Designing a minibinder against UPF0102 protein C0608_06660

How does a small protein grip a surface that mixes greasy side chains, acidic groups and exposed backbone? That is the problem posed by this site on UPF0102 protein C0608_06660, from a Deltaproteobacteria bacterium, where a helix lies beside a strand and the loop leading into it. Covering nonpolar atoms generally pays, but any polar group taken away from water needs a new partner.

Target sequence: MRGKGGISGAAGEELAAEHLKSSGYRIVERNWRCRQGELDIVAVDGKTLVFVEVKARGAGARTTPLEAVDLYKQRKLIKAAKQYISEKSLGNVGARFDVVTVTQGCDSPVVEIIADAFMLEGGWE

Starting binder, 85 residues: MIRAKSLEELVERLREEGLDELVEAAKDFAEEIERSHPSFMEDYEEAEARLRRLDDDGEYMLSLFYRKKDSSTPSRSFGVLIKVR

Backbone model:
Amino acid sequence: MRGKGGISGAAGEELAAEHLKSSGYRIVERNWRCRQGELDIVAVDGKTLVFVEVKARGAGARTTPLEAVDLYKQRKLIKAAKQYISEKSLGNVGARFDVVTVTQGCDSPVVEIIADAFMLEGGWE
Amino acid sequence: MIRAKSLEELVERLREEGLDELVEAAKDFAEEIERSHPSFMEDYEEAEARLRRLDDDGEYMLSLFYRKKDSSTPSRSFGVLIKVR
């Protein structure tokens, strides 16, 4: 029986946020929720609006080159992102989706950013 | 924030700025990434290393950035918190 809960998830999101900041992103929203889904982190990278999904992974997880987010999850994230854009009156903007993984390293959690995992505009390349 | 083109350059900058206590931690992190991601290193090369101080209590964010060998833009990066006294 394991409660766990979001404790390691919250720590992982904080680590992700700090690494995103060190990488030049500006965090504008966290844990935003609507009826279509949830957005873990909303950020700006230069002039690009970026939605970041944070995923925890087990220790020693290899490298999948990370196809990262399956199509069902992508669709839910896209719906939530569109609602976010609408509620914040951002107009017709392009958006990018990044994935951050959090993996337990030798002594400390390690975060990895995988930029441009999929895009809102231009289809599903 | 310290920005360097490689781990080797980051280490030089840490010593020049009196942050010698971070050198071993930075080297250990880079070795951990290489050890845990051997196939990745066949296709990617170092692009940048950054160290950002998070507070006055000796906590830093170390970030290593990599680019695919045919690309001019970094697309993968790894980060870790380092605490020193």

All structures and binding outcomes described here are computed, and none is measured.

At the start, the binder's fourth strand pairs with the target strand at Val111 and Ile113. Its second and third strands face the target helix from Leu15 to Ser23, and its second helix meets target Gly105, Cys106 and Val110.

Each step makes substitutions in the incumbent, the best design so far, and is judged against it. A variant takes over only if it is predicted to bind better; otherwise its substitutions are dropped. Residues belong to the binder unless identified as the target's.

Step 1. Does Phe29Arg with Arg52Asp compromise binding? Prediction: Yes, binding is compromised. On the second helix, position 29 trades nonpolar contact with target Val110 for a salt bridge to target Asp107. On the second strand, Arg52 forms a salt bridge with target Glu18 and hydrogen-bonds to its backbone and to target Ser22, whereas aspartate only grazes that serine. A short acid near a glutamate is a plausible cost, though the two effects cannot be separated.

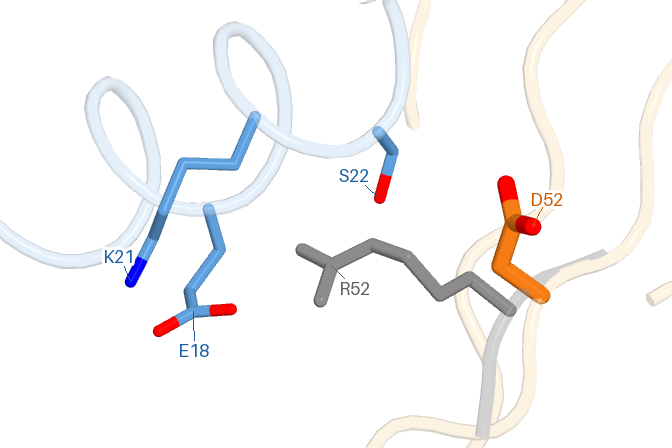
Arg52Asp beside target Glu18, Lys21 and Ser22, with the old side chain gray, the new one orange and target residues blue. These views use one predicted model apiece and draw its polar contacts as dashes; the description keeps to bonds found in a majority of the models.

Step 2. What is the binding consequence of Ser63Tyr with Ser77Val? Prediction: Greatly reduced binding. These serines, on the third and fourth strands, both hydrogen-bond to target His19. The variant cannot be placed reliably on the target, so its contacts are unknown. Valine has no hydroxyl and tyrosine holds its own much farther out, which suggests that the histidine loses well-fitted partners.

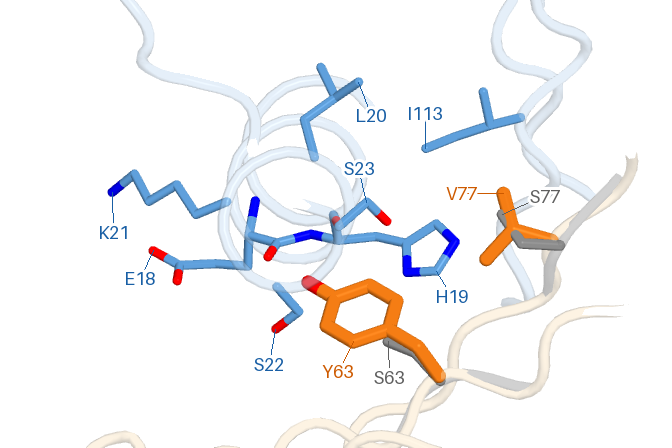
Ser77Val and Ser63Tyr laid onto the incumbent's pose, with target Glu18 through Ser23 and Ile113.

Step 3. Could you say whether Glu32Arg with Gly79Ser improves affinity? Prediction: No, affinity drops sharply. Glu32, on the second helix, rests against target Gly105 and Cys106 and hydrogen-bonds to the latter's backbone. Gly79, on the fourth strand, pairs backbone to backbone with target Val111. No dependable bound arrangement emerges for the variant. Arginine cannot replace glutamate as a hydrogen-bond acceptor, and serine may crowd the paired strands.

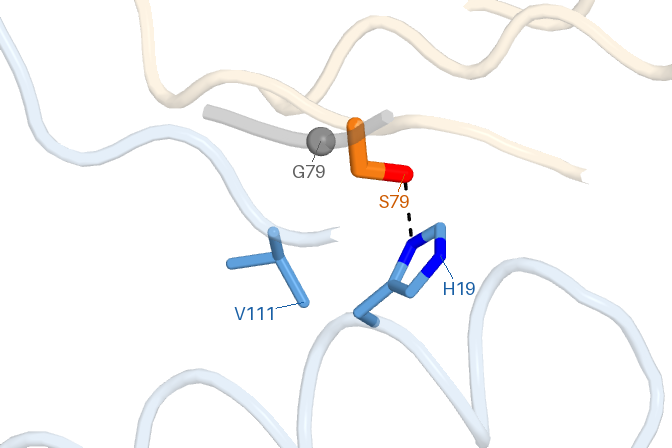
Gly79Ser with target His19 and Val111.

Step 4. Is binding weakened by Leu54Phe with Phe78Tyr? Prediction: Yes, it is weakened. Loop residue Leu54 brushes target Glu18, while phenylalanine there finds no lasting contact. On the fourth strand, Phe78 lies against target Val110 and Glu112. Tyrosine stays on the glutamate and hydrogen-bonds to it but leaves the valine, and Glu32 loses its bond to target Cys106. The new polar contact apparently fails to repay these losses.

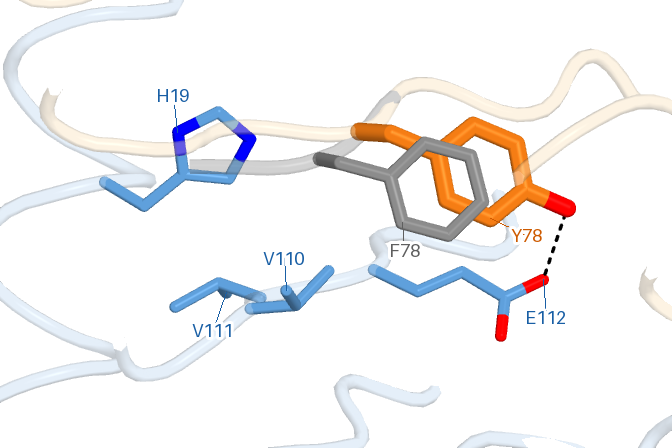
Phe78Tyr with target His19, Val110, Val111 and Glu112.

Step 5. How does Phe29Tyr with Gly79Trp affect binding? Prediction: Much weaker binding. In the incumbent, Phe29 covers target Val110 and Gly79 bonds to the backbone of target Val111. The variant's position on the target is uncertain. Putting the largest side chain where there is none could pry the strands apart, although the hydroxyl added at position 29 may also matter.

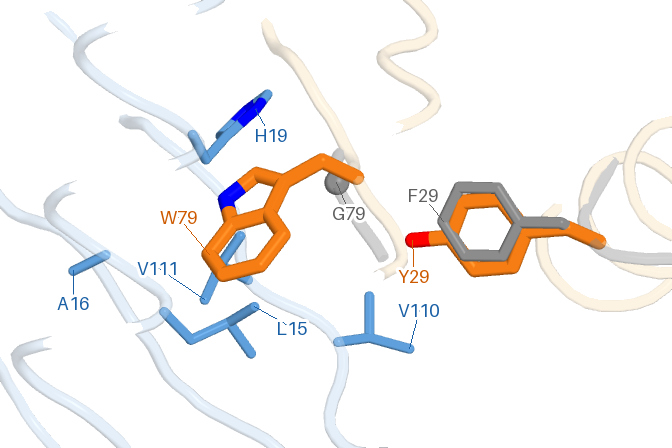
Gly79Trp and Phe29Tyr laid onto the incumbent's pose, with target Leu15, Ala16, His19, Val110 and Val111.

Step 6. Would Arg52Glu with Phe78Arg improve affinity? Prediction: No, affinity falls steeply. The modelled complex is too uncertain to supply new contacts. By inference, reversing the charge at position 52 turns attraction to target Glu18 into repulsion. Arginine at 78 could in principle pair with target Glu112, but it removes the ring that covers target Val110.

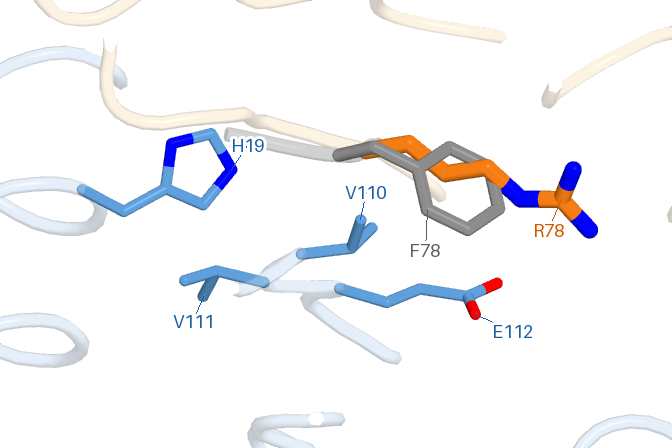
Phe78Arg with target His19, Val110, Val111 and Glu112.

Step 7. Does Ser63Tyr with Phe78Ser impair binding? Prediction: Yes, severely. The small hydrogen-bonding partner of target His19 becomes bulky, while the ring over target Val110 and Glu112 shrinks to a small polar group. With no trustworthy structure for the complex, crowding at one position and lost packing at the other remain likely explanations only.

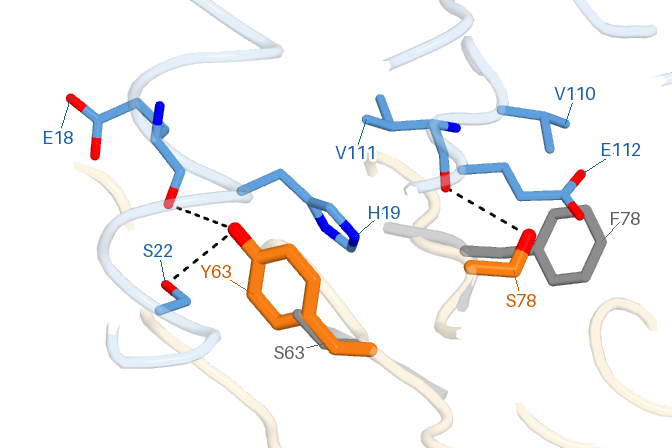
Phe78Ser and Ser63Tyr with target Glu18, His19, Ser22 and Val110 through Glu112.

Step 8. What do Leu54Val and Gly79Val together mean for binding? Prediction: Greatly reduced binding. Leu54 has only marginal contact with target Glu18 to lose, whereas Gly79 pairs directly with target Val111. The variant finds no convincing placement. Serine, tryptophan and valine at 79 have now all accompanied large predicted losses, hinting at little room for a side chain, though none is tested alone.

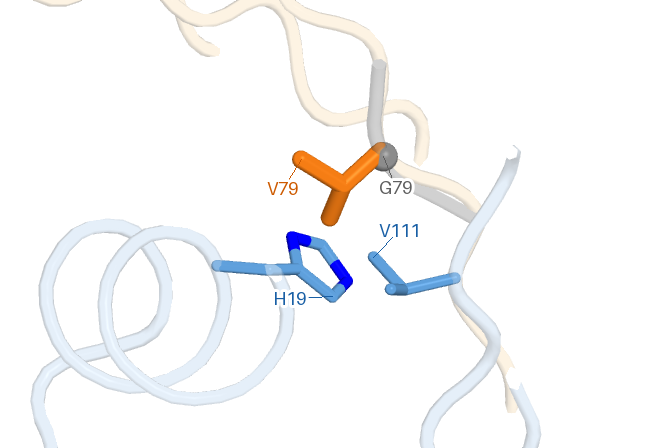
Gly79Val laid onto the incumbent's pose, with target His19 and Val111.

Step 9. Can you tell whether Asp20Ala with Val80Thr improves affinity? Prediction: Yes, affinity improves. Position 20, on the second helix, has no steady target contact before or after. Val80, on the fourth strand, only skims target Ser108 and Pro109. Threonine, similar in shape but bearing a hydroxyl, hydrogen-bonds to the proline's backbone, and neighbouring Leu81 gains a backbone hydrogen bond to target Ser108. These bonds plausibly secure the end of the strand, but an indirect contribution from Ala20 cannot be excluded. Both substitutions enter the incumbent.

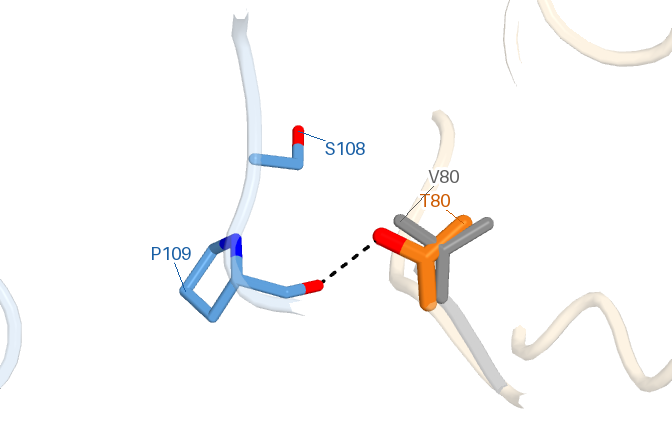
Val80Thr with target Ser108 and Pro109.

Step 10. Does Phe78Trp with Leu81Tyr compromise binding? Prediction: No, binding is about the same. In this incumbent Phe78 rests on target Glu112, and tryptophan reaches target Val110 as well. Tyrosine at 81 keeps leucine's contact with target Leu15 and adds target Glu18, but loses the backbone bond to target Ser108. Gains and losses may cancel, and the incumbent stays.

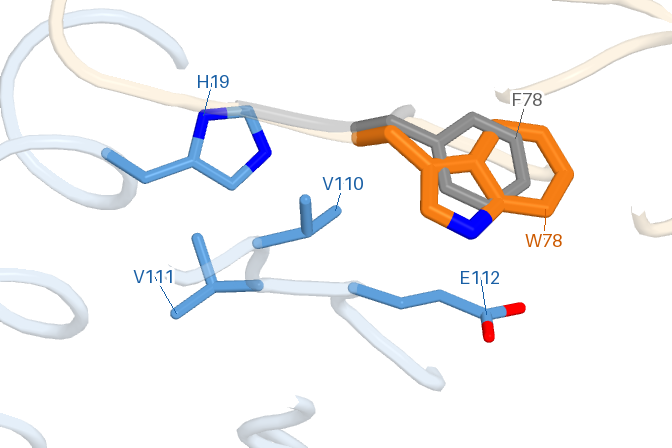
Phe78Trp with target His19, Val110, Val111 and Glu112.

Step 11. What is the binding consequence of Met61Leu with Phe65Leu? Prediction: Much weaker binding. Both sit on the third strand. Met61 spans target Leu15, Glu18 and His19, but its replacement misses the first of these. Phe65 leans on target Ser23, which leucine scarcely reaches. Glu32 also loses its packing and hydrogen bond with target Cys106. The shorter, branched side chains seem to cover the target helix less well.

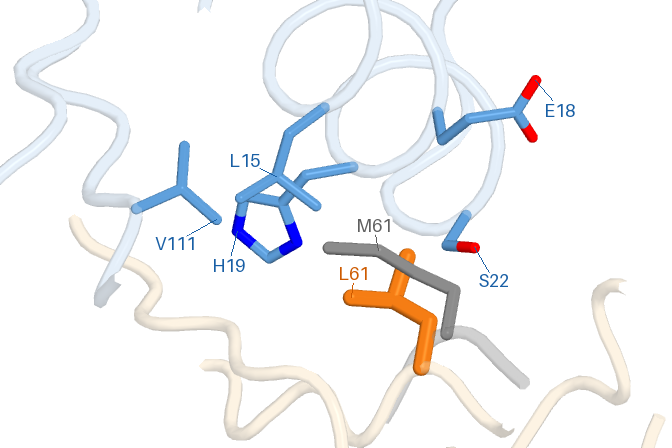
Met61Leu with target Leu15, Glu18, His19, Ser22 and Val111.

Step 12. Would Phe65His with Arg76Leu raise affinity? Prediction: No, affinity drops sharply. Histidine preserves the contact with target Ser23. On the fourth strand, position 76 exchanges a salt bridge to target Glu112 for packing against target Ile114, while Met1, Arg52 and Met61 all settle against target Ser22. The added packing may be a poor substitute for the charge pair, though histidine could carry its own cost.

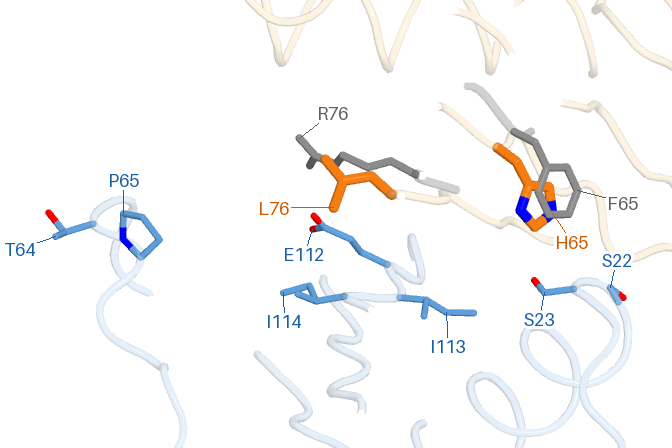
Arg76Leu and Phe65His with target residues including Ser22, Ser23, Glu112 and Ile114.

Step 13. Does Glu32Arg with Gly79Ser compromise binding now that the incumbent carries Ala20 and Thr80? Prediction: Yes, severely. Arg32 gives up glutamate's hold on target Gly105 and Cys106 and merely grazes target Ser108 and Val110. Ser79 keeps the backbone bond to target Val111 and also touches and hydrogen-bonds to target His19. However, Ser63 loses its own bond to that histidine, and Met61 leaves target Leu15. The new serine appears to displace existing contacts in making its own.

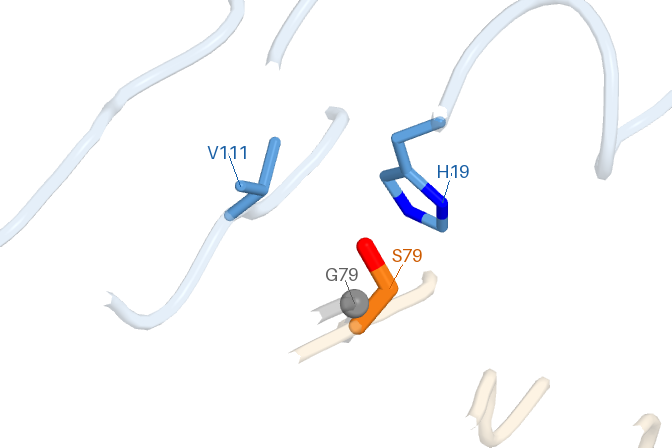
Gly79Ser with target His19 and Val111.

Step 14. How does Arg35Tyr with Thr80Trp affect binding? Prediction: Greatly reduced binding. On the second helix, Arg35 has slight contact with target Cys106, and tyrosine has none that persists. Trp80 lies against target Ser108 and hydrogen-bonds to it, replacing threonine's bond to the backbone of target Pro109. Glu32 also stops packing against target Cys106, so the large ring may be disturbing the fit along this loop.

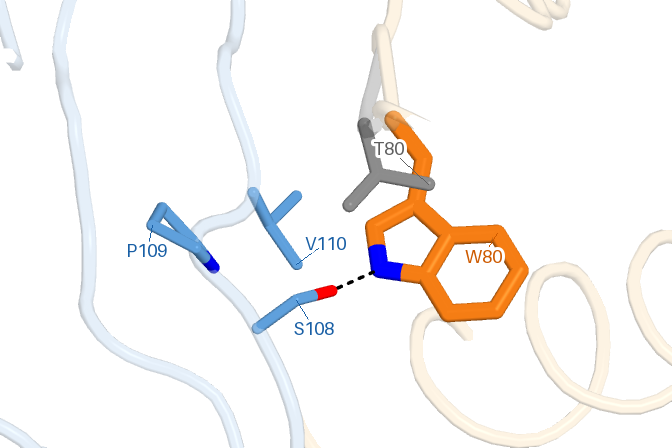
Thr80Trp with target Ser108, Pro109 and Val110.

Step 15. Could you say whether Leu54Tyr with Thr80Tyr improves affinity? Prediction: No, affinity falls steeply. In this incumbent Leu54 sits against target Glu18, and Thr80 bonds to the backbone of target Pro109. The variant's contacts cannot be assigned with confidence. Tyrosine's hydroxyl probably lies too far out to stand in for threonine's, and extra bulk at 54 may add to the trouble.

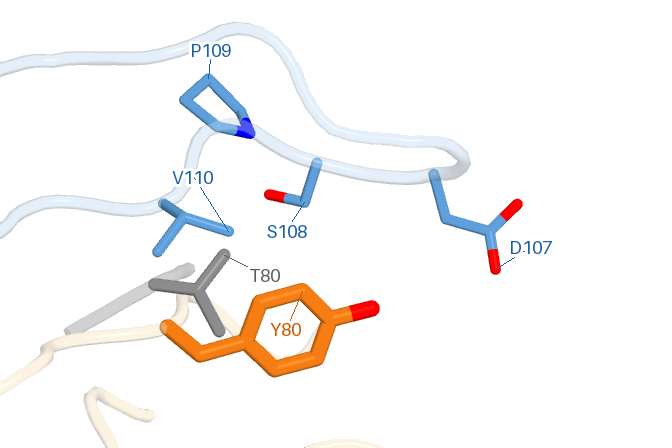
Thr80Tyr with target Asp107, Ser108, Pro109 and Val110.

Step 16. Is binding weakened by Arg50Thr with Arg52Tyr? Prediction: Yes, greatly. On the second strand, Arg50 hydrogen-bonds to the backbone of target Ser22, while Arg52 engages target Glu18 and Ser22. The variant has no reliable docking arrangement. Long, positive side chains suit an acid and the exposed carbonyls near a helix end, so removing both plausibly loosens this side of the interface.

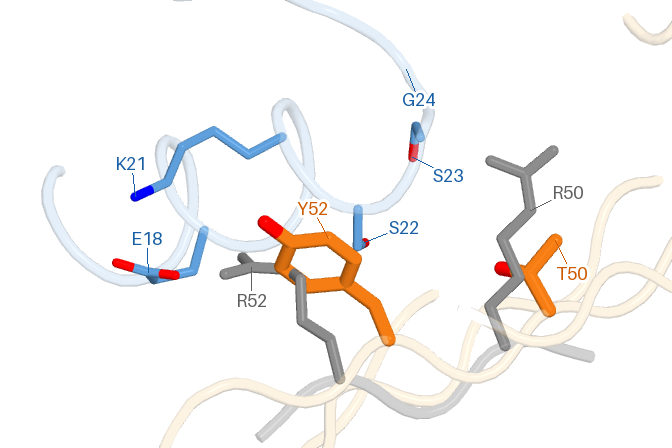
Arg52Tyr and Arg50Thr with target Glu18 and Lys21 through Gly24.

Step 17. What do Met61Arg and Phe65Leu together mean for binding? Prediction: Much weaker binding. Arg61 touches target Glu18 and Ser22 and hydrogen-bonds to the serine, but abandons methionine's packing with target Leu15 and His19. Arg52 loses its salt bridge and hydrogen bonds, perhaps because the two arginines compete. Position 65 loses target Ser23, and a new contact between Arg76 and target Ile114 apparently cannot compensate.

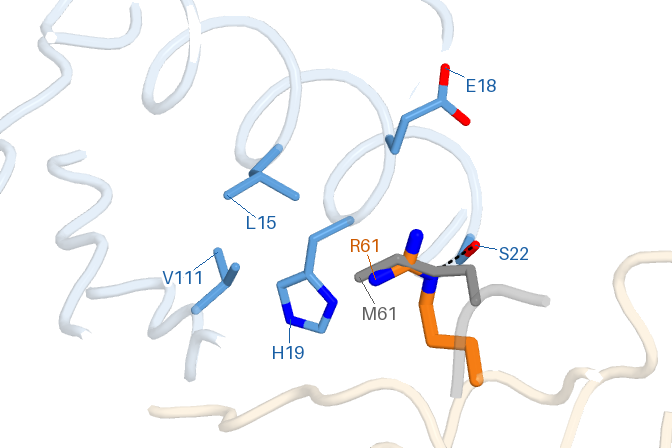
Met61Arg with target Leu15, Glu18, His19, Ser22 and Val111.

Step 18. Would Asp28Arg with Phe65Tyr improve affinity? Prediction: Yes, affinity improves. On the second helix, Asp28 has no lasting target contact, whereas arginine forms a salt bridge with target Asp107. Tyr65 keeps the ring's packing against target Ser23, hydrogen-bonds to that serine, and also bonds to the backbone of target Ser22 and Ser23. Each substitution adds polar contacts without sacrificing old ones, so either or both may account for the gain. Both join the incumbent.

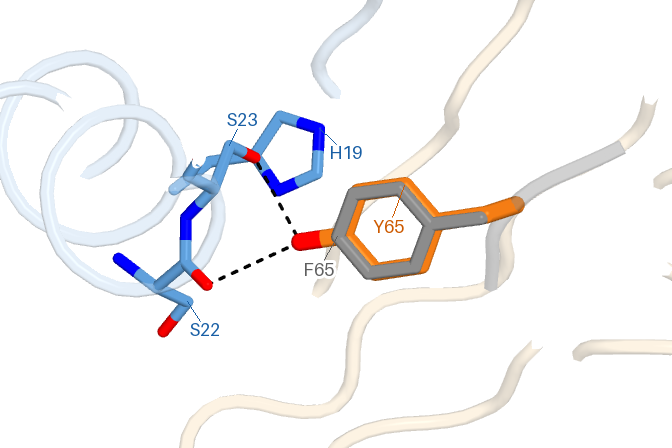
Phe65Tyr with target His19, Ser22 and Ser23.

Step 19. Does Arg52Val with Leu81Pro compromise binding? Prediction: Yes, binding is compromised. Val52 only brushes target Ser22, forfeiting arginine's bonds to it and to target Glu18. Pro81 retains contact with target Leu15 and the backbone bond to target Ser108, and adds packing against target Ser108 and Pro109. Met61, however, slips off target Leu15. The lost arginine network probably outweighs the extra packing, and the incumbent stays.

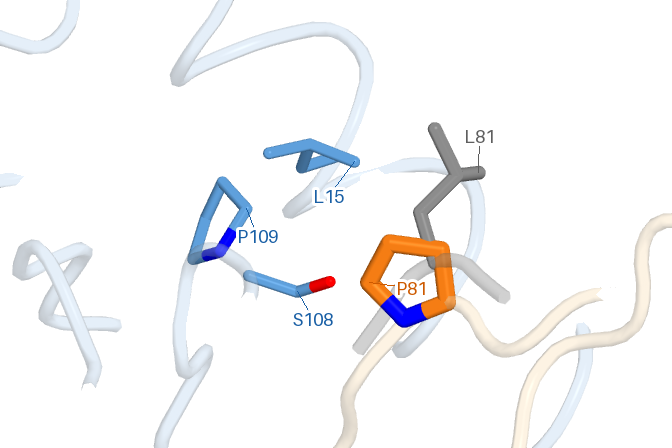
Leu81Pro with target Leu15, Ser108 and Pro109.

The best design overall is the incumbent from step 18, carrying Asp20Ala, Asp28Arg, Phe65Tyr and Val80Thr. It is predicted to bind far better than the starting design, and its interface is modelled with confidence.

Final binder sequence: MIRAKSLEELVERLREEGLAELVEAAKRFAEEIERSHPSFMEDYEEAEARLRRLDDDGEYMLSLYYRKKDSSTPSRSFGTLIKVR

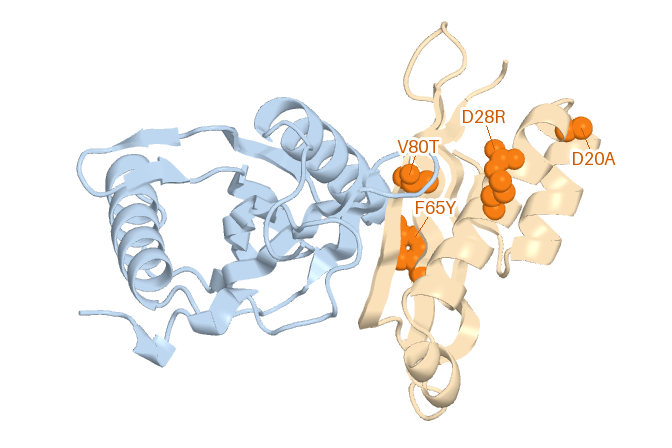
The whole final complex, with the target pale blue, the binder pale orange and the side chains that differ from the start as orange spheres.

What does this target want from a binder? Because substitutions come in pairs, preferences at single positions are inferences. Along the target strand, the predictions favor glycine at 79 opposite target Val111 and a compact hydroxyl-bearing threonine at 80 for the backbone of target Pro109. They also favor a hydrophobic ring at 78 over target Val110 and Glu112, arginine at 76 to pair with that glutamate, and leucine at 81 against target Leu15. Trp78 with Tyr81 appears tolerated.

Along the target helix, the predictions favor flexible, nonpolar methionine at 61, small serines at 63 and 77 for target His19, arginines at 50 and 52 for target Ser22 and Glu18, and tyrosine at 65 for the helix end. Leu54 adds packing against target Glu18. Near the target loop, they favor Glu32 for the backbone of target Cys106, Arg28 for target Asp107, and Phe29 over target Val110.

The predictions argue against adding a side chain at 79, placing large rings at 54, 63 or 80, using leucine at 61 or 65, reversing the charge at 32, and removing the positive charge at 52 or 76. They favor new polar contacts that leave the existing packing and bonds in place.